Client: A phenylalanine, the first of an adjacent pair on a helix, marks this site on an archaeal helix-turn-helix type 11 domain-containing protein. The binder is a nanobody, numbered sequentially along its chain.

The target sequence: MKYLSGLEIKKRILKALKEEKEISLRRLETKLNIGYNSIKRHCQELEFFRIVNIIKHNKNARNGRPYTSIELTNYGKDLAKNS

The starting nanobody: QVQLQESGGGLVQAGGSLRLSCAASGNPYSIDIIGWYRQAPGKEREFVAAIKRSGSTLYADSVKGRFTISRDNAKNTVYLQMNSLKPEDTAVYYCASRYPAYWGQGTQVTVSS

Folding the sequences together gives this model.
């Protein structure tokens, strides 16, 4: 596994969101093999720039635990299309 | 069309302070969010701080408590007050609009020990 820059991590998050309309932070952790806190930090930056919405769910339908996911905003969709 | 012009860089001793300015022009949507990034020699460009027109801010952990970002919406100018500067803060500092990012030319900050 190679070290990824913060910019590359964000690009991979956007790519994942083009493939999946909404993705949990834990699934991003697994998919990108990057620690949860790092994923969370990058997603918070993307949210600040209005590229994604962060969605907090009170409970998971399968296990009842809270979880956090993200989705692209309309601006984020335009950005992902052009990159 | 967005234009960004950084200023205020220079040479400063460790522990010192500098204030960077970013003069921005463009439609309000394009300059709604302005951020500062920096790039040290041999390193990748990294996020420093950003501010929305509303006044909301975000800081990288490495600068929290030392740097303060602010803006004057009437002048469309964003400021980065850098206090307690360290040699590791040495970099070219860029301001950027929201994505697709429009970048300024950068301003050099050099912190000597």
């Amino acid at each position: 596994m190679k070290y990824l820059s913060g910019l590359e991590i964000k690009k991979r998050i956007l790519k994942a969101l083009k493939e999946e309309k909404e993705i949990s932070l834990r699934r991003l952790e697994t998919k990108l093999n990057i620690g949860y806190n790092s994923i969370k930090r990058h997603c918070q930056e993307l949210e600040f720039f209005r590229i994604v919405n962060i969605i907090k769910h009170n409970k998971n339908a399968r296990n009842g635990r809270p979880y956090t996911s993200i989705e692209l905003t309309n601006y984020g969709k335009d950005l992902a299309k052009n990159s | 069309q967005v234009q960004l012009q950084e200023s205020g860089g220079g040479l400063v001793q460790a522990g010192g302070s500098l204030r960077l300015s970013c003069a921005a022009s463009g439609n309000p949507y394009s300059i709604d969010i302005i951020g500062w990034y920096r790039q040290a020699p041999g390193k990748e460009r990294e996020f420093v701080a950003a501010i929305k027109r509303s006044g909301s801010t975000l800081y990288a952990d490495s600068v929290k408590g030392r740097f303060t970002i602010s803006r004057d919406n009437a002048k469309n100018t964003v400021y980065l007050q850098m206090n307690s500067l360290k040699p590791e803060d040495t970099a070219v500092y860029y301001c950027a609009s929201r994505y697709p990012a429009y970048w300024g030319q950068g301003t050099q900050v050099t912190v000597s020990s």

How do they meet?

Consultant: Every structure and outcome here is a model prediction, and experiments might show otherwise. Your phenylalanine is the target's F48, followed by F49 and the loop residue R50. The binder's I33 lies against all three, its A50 against both rings, and its D32 forms a salt bridge with R50. Binder K52 touches F48, while binder F47 and L58 reach target E45. In CDR3, R98 rests on target Y75 and Y99 on target I51. This design is our template until a mutant improves on it.

Client: Is binding impaired by K52→R in CDR2?

Consultant: Not at all; it's predicted to be enhanced, and this mutant becomes the template. Like the lysine, the arginine lies against target F48 despite the positive charge of target R50 nearby. It adds a hydrogen bond to the F48 backbone, and binder S56 now meets F48 too. The flat guanidinium group may suit a spot offering both a ring and a backbone carbonyl.

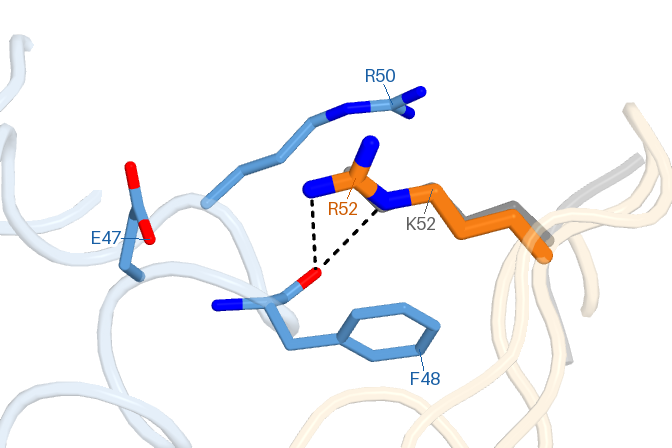
K52→R beside target E47, F48 and R50, with the old side chain gray, the new one orange and target residues blue. The close-ups each come from a single predicted structure, whose polar contacts are dashed; the discussion ignores those that don't recur across predictions.

Client: Is the combined effect of S54→D, L58→V and A101→T on affinity positive, negative, or null?

Consultant: Negative, by prediction. In CDR2, L58 spans target E45 and F48, whereas valine reaches only F48. D54 merely grazes target R50, and T101 in CDR3 finds no lasting partner. Binder R52 and Y99 gain some contacts, but Y99 leaves target L7 and F49, and S56 leaves F48. The shorter valine is a suspect, though this mutant can't isolate it.

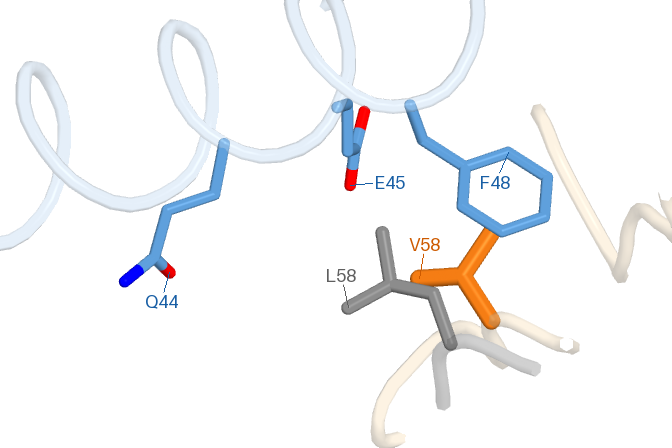
L58→V with target Q44, E45 and F48.

Client: What's the binding verdict on I33→Y in CDR1?

Consultant: Unfavorable: much weaker predicted binding. Isoleucine nestles against target F48, F49 and R50, but with tyrosine no reliable binding arrangement emerges. I infer that the space is too tight for an aromatic ring.

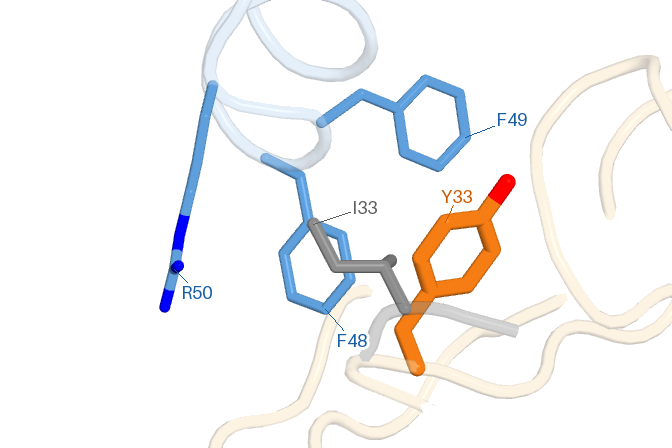
I33→Y with target F48, F49 and R50.

Client: State how the binder's I51→S substitution alters the interaction.

Consultant: It leaves the modelled interaction essentially unaltered, so the template stays. Either side chain at this CDR2 position only brushes target F48, which probably explains the indifference. Hydrogen bonds appear from binder E44 to the target's S5 backbone and from R98 to target Y75, without evident benefit.

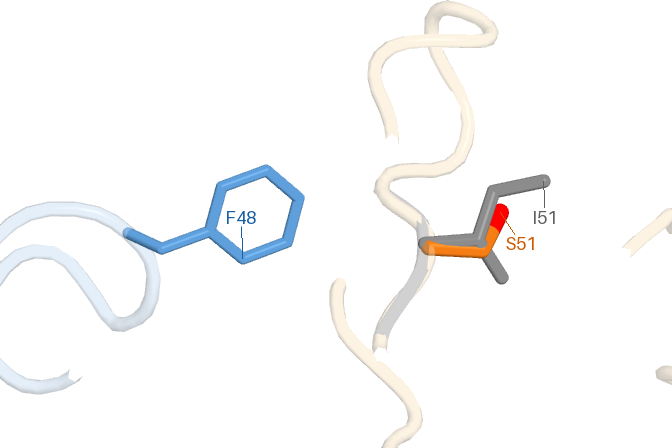
Binder I51→S near target F48.

Client: Are D32→E, R52→K and R98→G together tolerated without loss of affinity?

Consultant: No, predicted affinity drops. E32 keeps the salt bridge to target R50, and here even lysine bonds to the F48 backbone, so that bond isn't unique to arginine. Glycine gives up R98's contact with target Y75, while binder S56 loses F48 and Y99 loses target L7. Either arginine's removal could contribute.

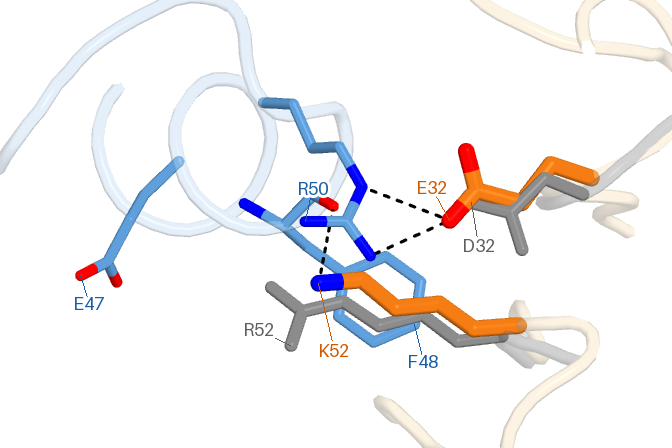
R52→K and D32→E with target E47, F48 and R50.

Client: Is binding impaired by D32→T, A50→Y and R98→V on the binder?

Consultant: Yes, severely in the prediction, with no dependable placement on the target. Threonine lacks the charge that pairs with target R50, valine shortens the side chain on Y75, and tyrosine adds bulk where alanine sits against F48 and F49. Crowding is plausible, but the causes can't be separated.

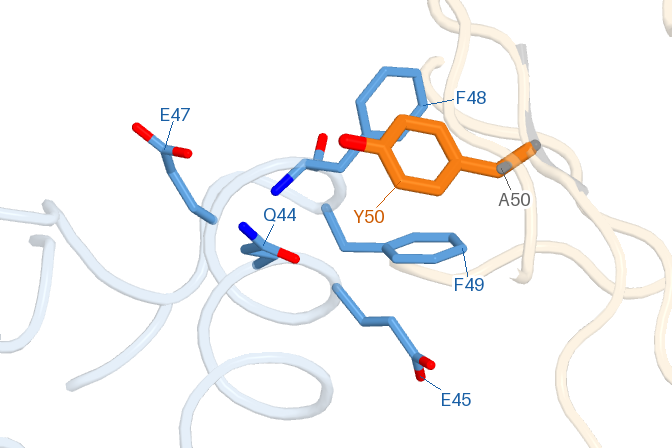
Binder A50→Y, laid onto the template's pose, with target E45, F48 and F49.

Client: Is the effect of I33→T positive, negative, or null?

Consultant: About null, as computed, and it isn't carried forward. Threonine keeps target F48 and F49 but lets go of R50. Binder R52 may compensate, as it now contacts R50 and forms a salt bridge with target E47. Threonine is compact and branched like isoleucine, so shape seems to matter here more than strict hydrophobicity.

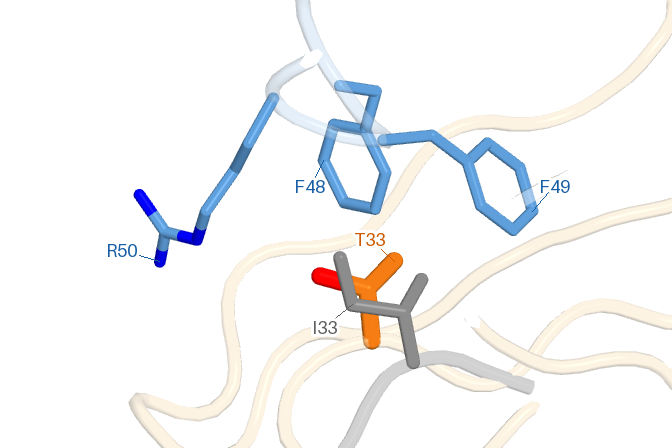
I33→T with target F48, F49 and R50.

Client: What's the verdict on the binder substitutions G35→R, I51→L and L58→N?

Consultant: Unfavorable: predicted binding is far weaker, and the complex has no trustworthy geometry. G35 just skirts target F49, so a long, charged arginine may not fit. Asparagine also replaces the leucine covering target E45 and F48 with something polar. Position 51 accepts serine, making it the least likely culprit, though none is isolated.

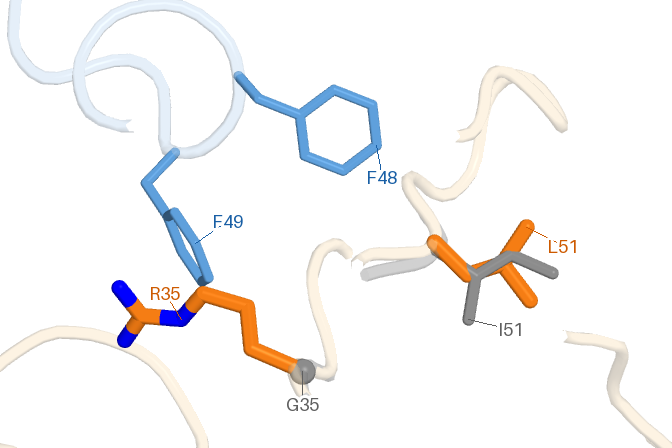
Binder G35→R and I51→L, laid onto the template's pose, with target F48 and F49.

Client: State how D32→E, S56→E and A101→T alter the interaction.

Consultant: The predicted interaction is enhanced, and all three enter the template. E32 preserves the salt bridge to target R50, E56 lies against F48 as serine does, and T101 hydrogen-bonds to target Y75, where alanine has no stable contact. Extra negative charge may also suit the R50 neighborhood. The credit belongs to the set, especially since E32 and T101 each appear in an earlier, weaker mutant.

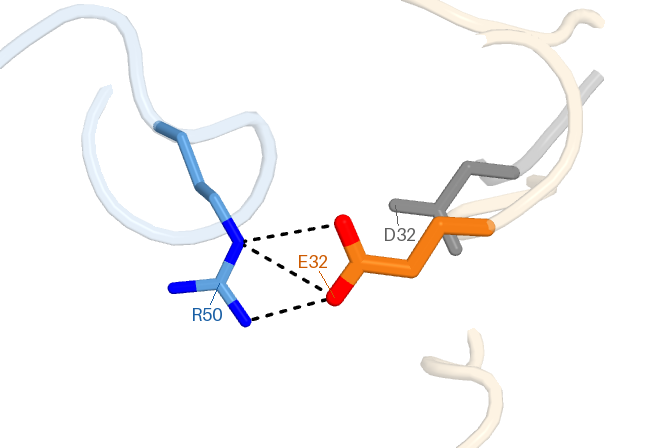
D32→E with target R50.

Client: Is I33→W tolerated without loss of affinity?

Consultant: No, predicted affinity falls sharply. Isoleucine's fit against target F48, F49 and R50 gives way to no convincing complex. With tyrosine failing and threonine accepted, this points to a size limit.

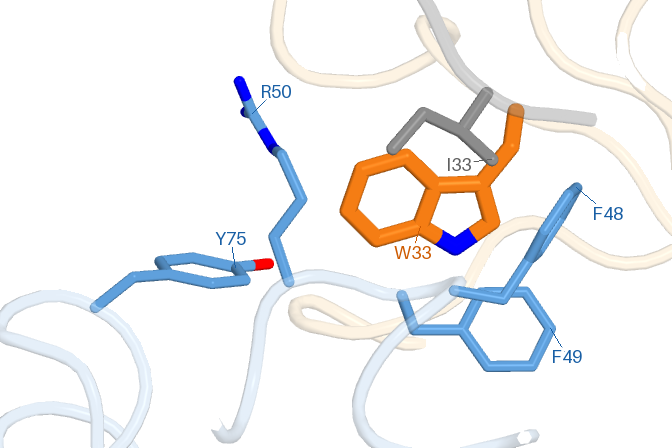
I33→W with target F48, F49, R50 and Y75.

Client: Is binding impaired by L58→V alone?

Consultant: Yes, greatly, according to the model. Valine again holds target F48 but loses E45. Farther off, binder R98 loses a backbone hydrogen bond with target Y75 that it has in this template, and sits near the like-charged R50. Both side chains are hydrophobic, so leucine's extra reach is probably what counts.

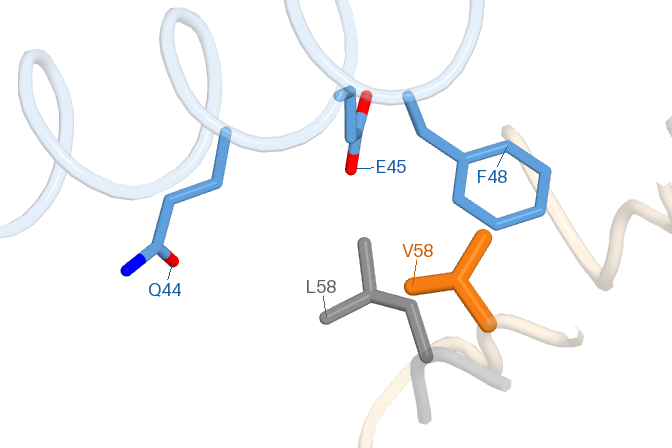
L58→V with target Q44, E45 and F48.

Client: Is the effect of G35→D, R52→F and R98→Y positive, negative, or null?

Consultant: Strongly negative in the prediction, with no credible docked arrangement. In this template, R52 forms a salt bridge with target E47 and bonds to the E47 and F48 backbone, which a phenylalanine side chain cannot do. Aspartate puts charge beside target F49, and tyrosine replaces the arginine on Y75. Any of these might be responsible.

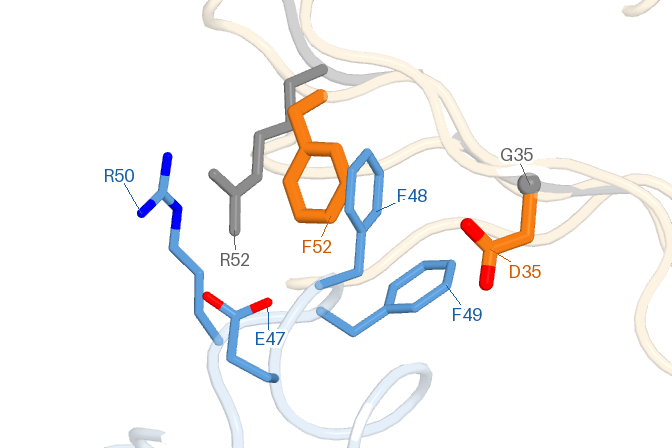
R52→F and G35→D, laid onto the template's pose, with target E47, F48, F49 and R50.

Client: What's the verdict on P100→I in CDR3?

Consultant: Favorable: stronger predicted binding, making this the template. Proline rests on target L79, whereas isoleucine reaches target L7. The hydrogen bonds from binder R98 and T101 to target Y75 disappear, so those seem dispensable. A branched hydrocarbon against leucine, or a backbone freed from proline's ring, may outweigh them.

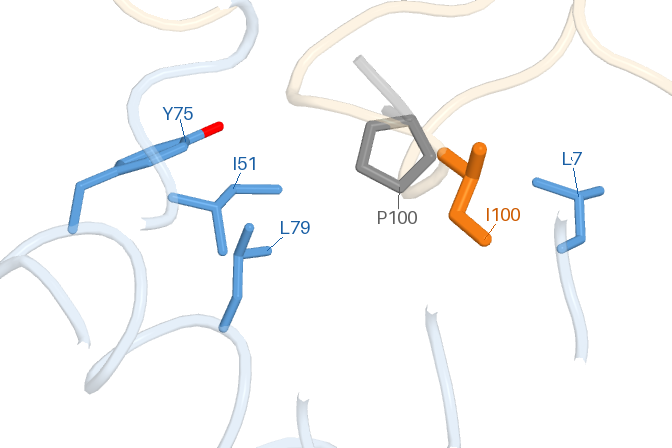
P100→I with target L7, I51, Y75 and L79.

Client: State how S54→D, E56→S and R98→G alter the interaction.

Consultant: The modelled interaction is greatly diminished. Position 54 stays clear of the target, and position 56 now only skims F48 with either side chain. The conspicuous change is that glycine scarcely reaches target Y75, where arginine lies firmly. I suspect that loss, though the substitutions come together.

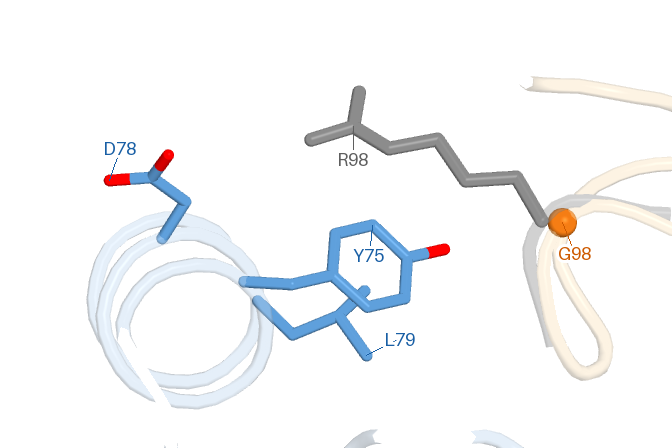
R98→G with target Y75, D78 and L79.

Client: Is R98→L tolerated without loss of affinity?

Consultant: No, much of the predicted affinity is lost. Leucine still lies against target Y75 and even adds a backbone hydrogen bond, so the contacts don't explain it. Arginine's length or charge may matter, with target D78 nearby, but no salt bridge is evident.

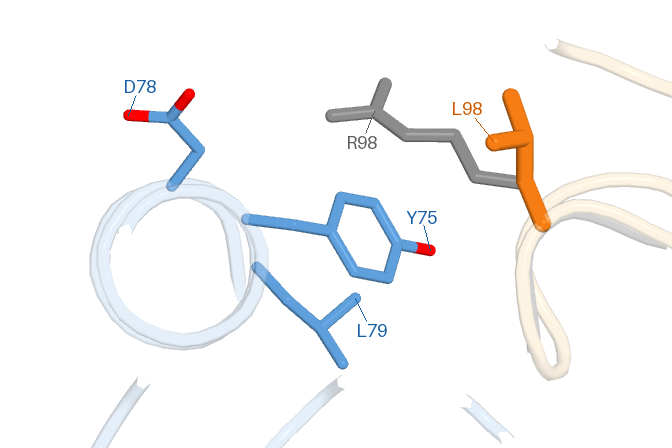
R98→L with target Y75, D78 and L79.

Client: Is binding impaired by S54→D alone?

Consultant: No, it's predicted to be roughly preserved, and the template stands. Serine makes no lasting contact, and aspartate only grazes target R50, apparently too loosely to profit from the opposite charge. Binder F47 slips off target E45 at no clear cost.

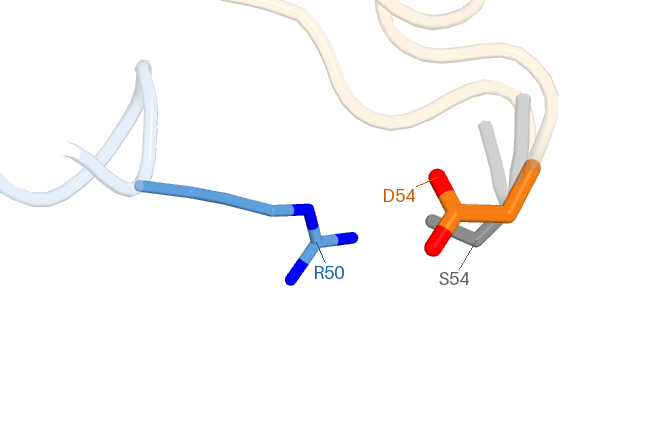
S54→D near target R50.

Client: Is the effect of R98→G alone positive, negative, or null?

Consultant: Heavily negative, as computed. Without a side chain, this position all but loses target Y75, and the loop may also become floppier. This substitution is enough to account for the decline seen when it accompanies S54→D and E56→S. Since leucine fails too, simply covering Y75 appears insufficient.

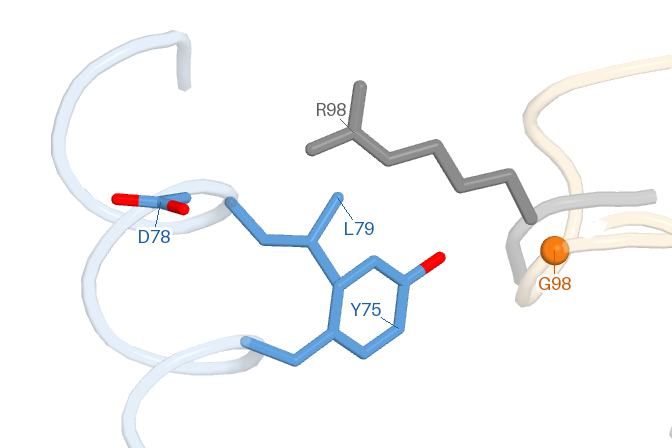
R98→G alone, with target Y75, D78 and L79.

Client: What's the verdict on L58→P?

Consultant: Unfavorable: far weaker predicted binding, with no well-defined complex. Proline presumably can't span target E45 and F48 as leucine does, echoing valine, and it may distort the binder's strand as well.

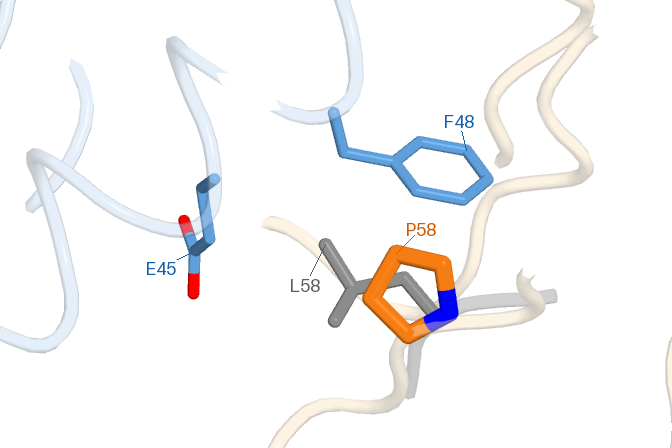
L58→P, laid onto the template's pose, with target E45 and F48.

Client: State how R52→Y alters the interaction.

Consultant: The predicted interaction is much diminished, and the binder shifts. Arginine lies against target F48 and R50 and bonds to the F48 backbone; tyrosine keeps R50 but bonds to the F49 backbone instead. Binder E56 takes over the R50 salt bridge from E32, and I33 loses F48 and R50. Binder F47 and L58 find new contacts on the target's rings, apparently too little to repay that disruption.

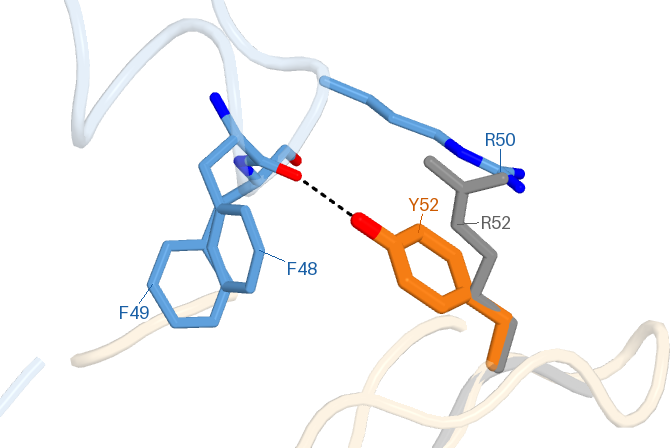
R52→Y with target F48, F49 and R50, the old binder laid onto the new pose.

Client: Which design comes out best overall?

Consultant: The one carrying D32→E, K52→R, S56→E, P100→I and A101→T. It is predicted to bind far better than the start, with a confidently modelled interface.

Its sequence: QVQLQESGGGLVQAGGSLRLSCAASGNPYSIEIIGWYRQAPGKEREFVAAIRRSGETLYADSVKGRFTISRDNAKNTVYLQMNSLKPEDTAVYYCASRYITYWGQGTQVTVSS

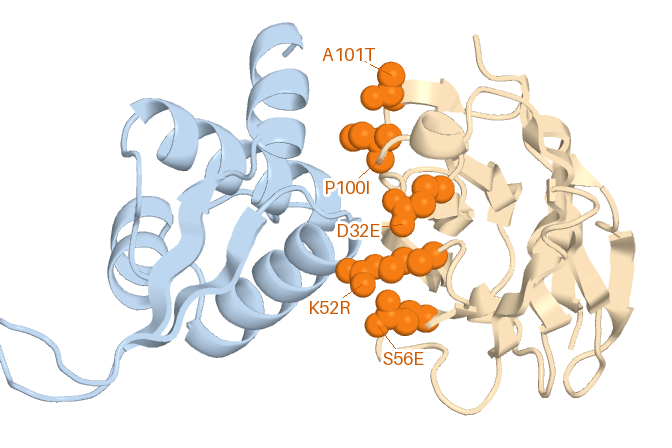
The final complex, with the target pale blue, the binder pale orange and side chains that differ from the start as orange spheres.

Client: So what does this target want from a binder?

Consultant: The predictions favor close, uncrowded coverage of its F48 and F49. On the binder, that means a compact branched residue at 33, isoleucine or threonine, leucine at 58 to reach target E45 as well, and arginine at 52 along F48 and its backbone. Binder F47, A50 and G35 are best kept, though no single substitution tests them. An aspartate or glutamate at 32 pairs with target R50.

In CDR3, they favor arginine at 98 against target Y75 and isoleucine at 100 against target L7, with Y99 settled among the target's K10, L46, F49, I51 and L79. Binder positions 51 and 54 look more forgiving. Avoid large aromatics at 33, tyrosine at 52, valine or proline at 58, and glycine or leucine at 98, and be wary of bulk or charge at binder positions 35 and 50.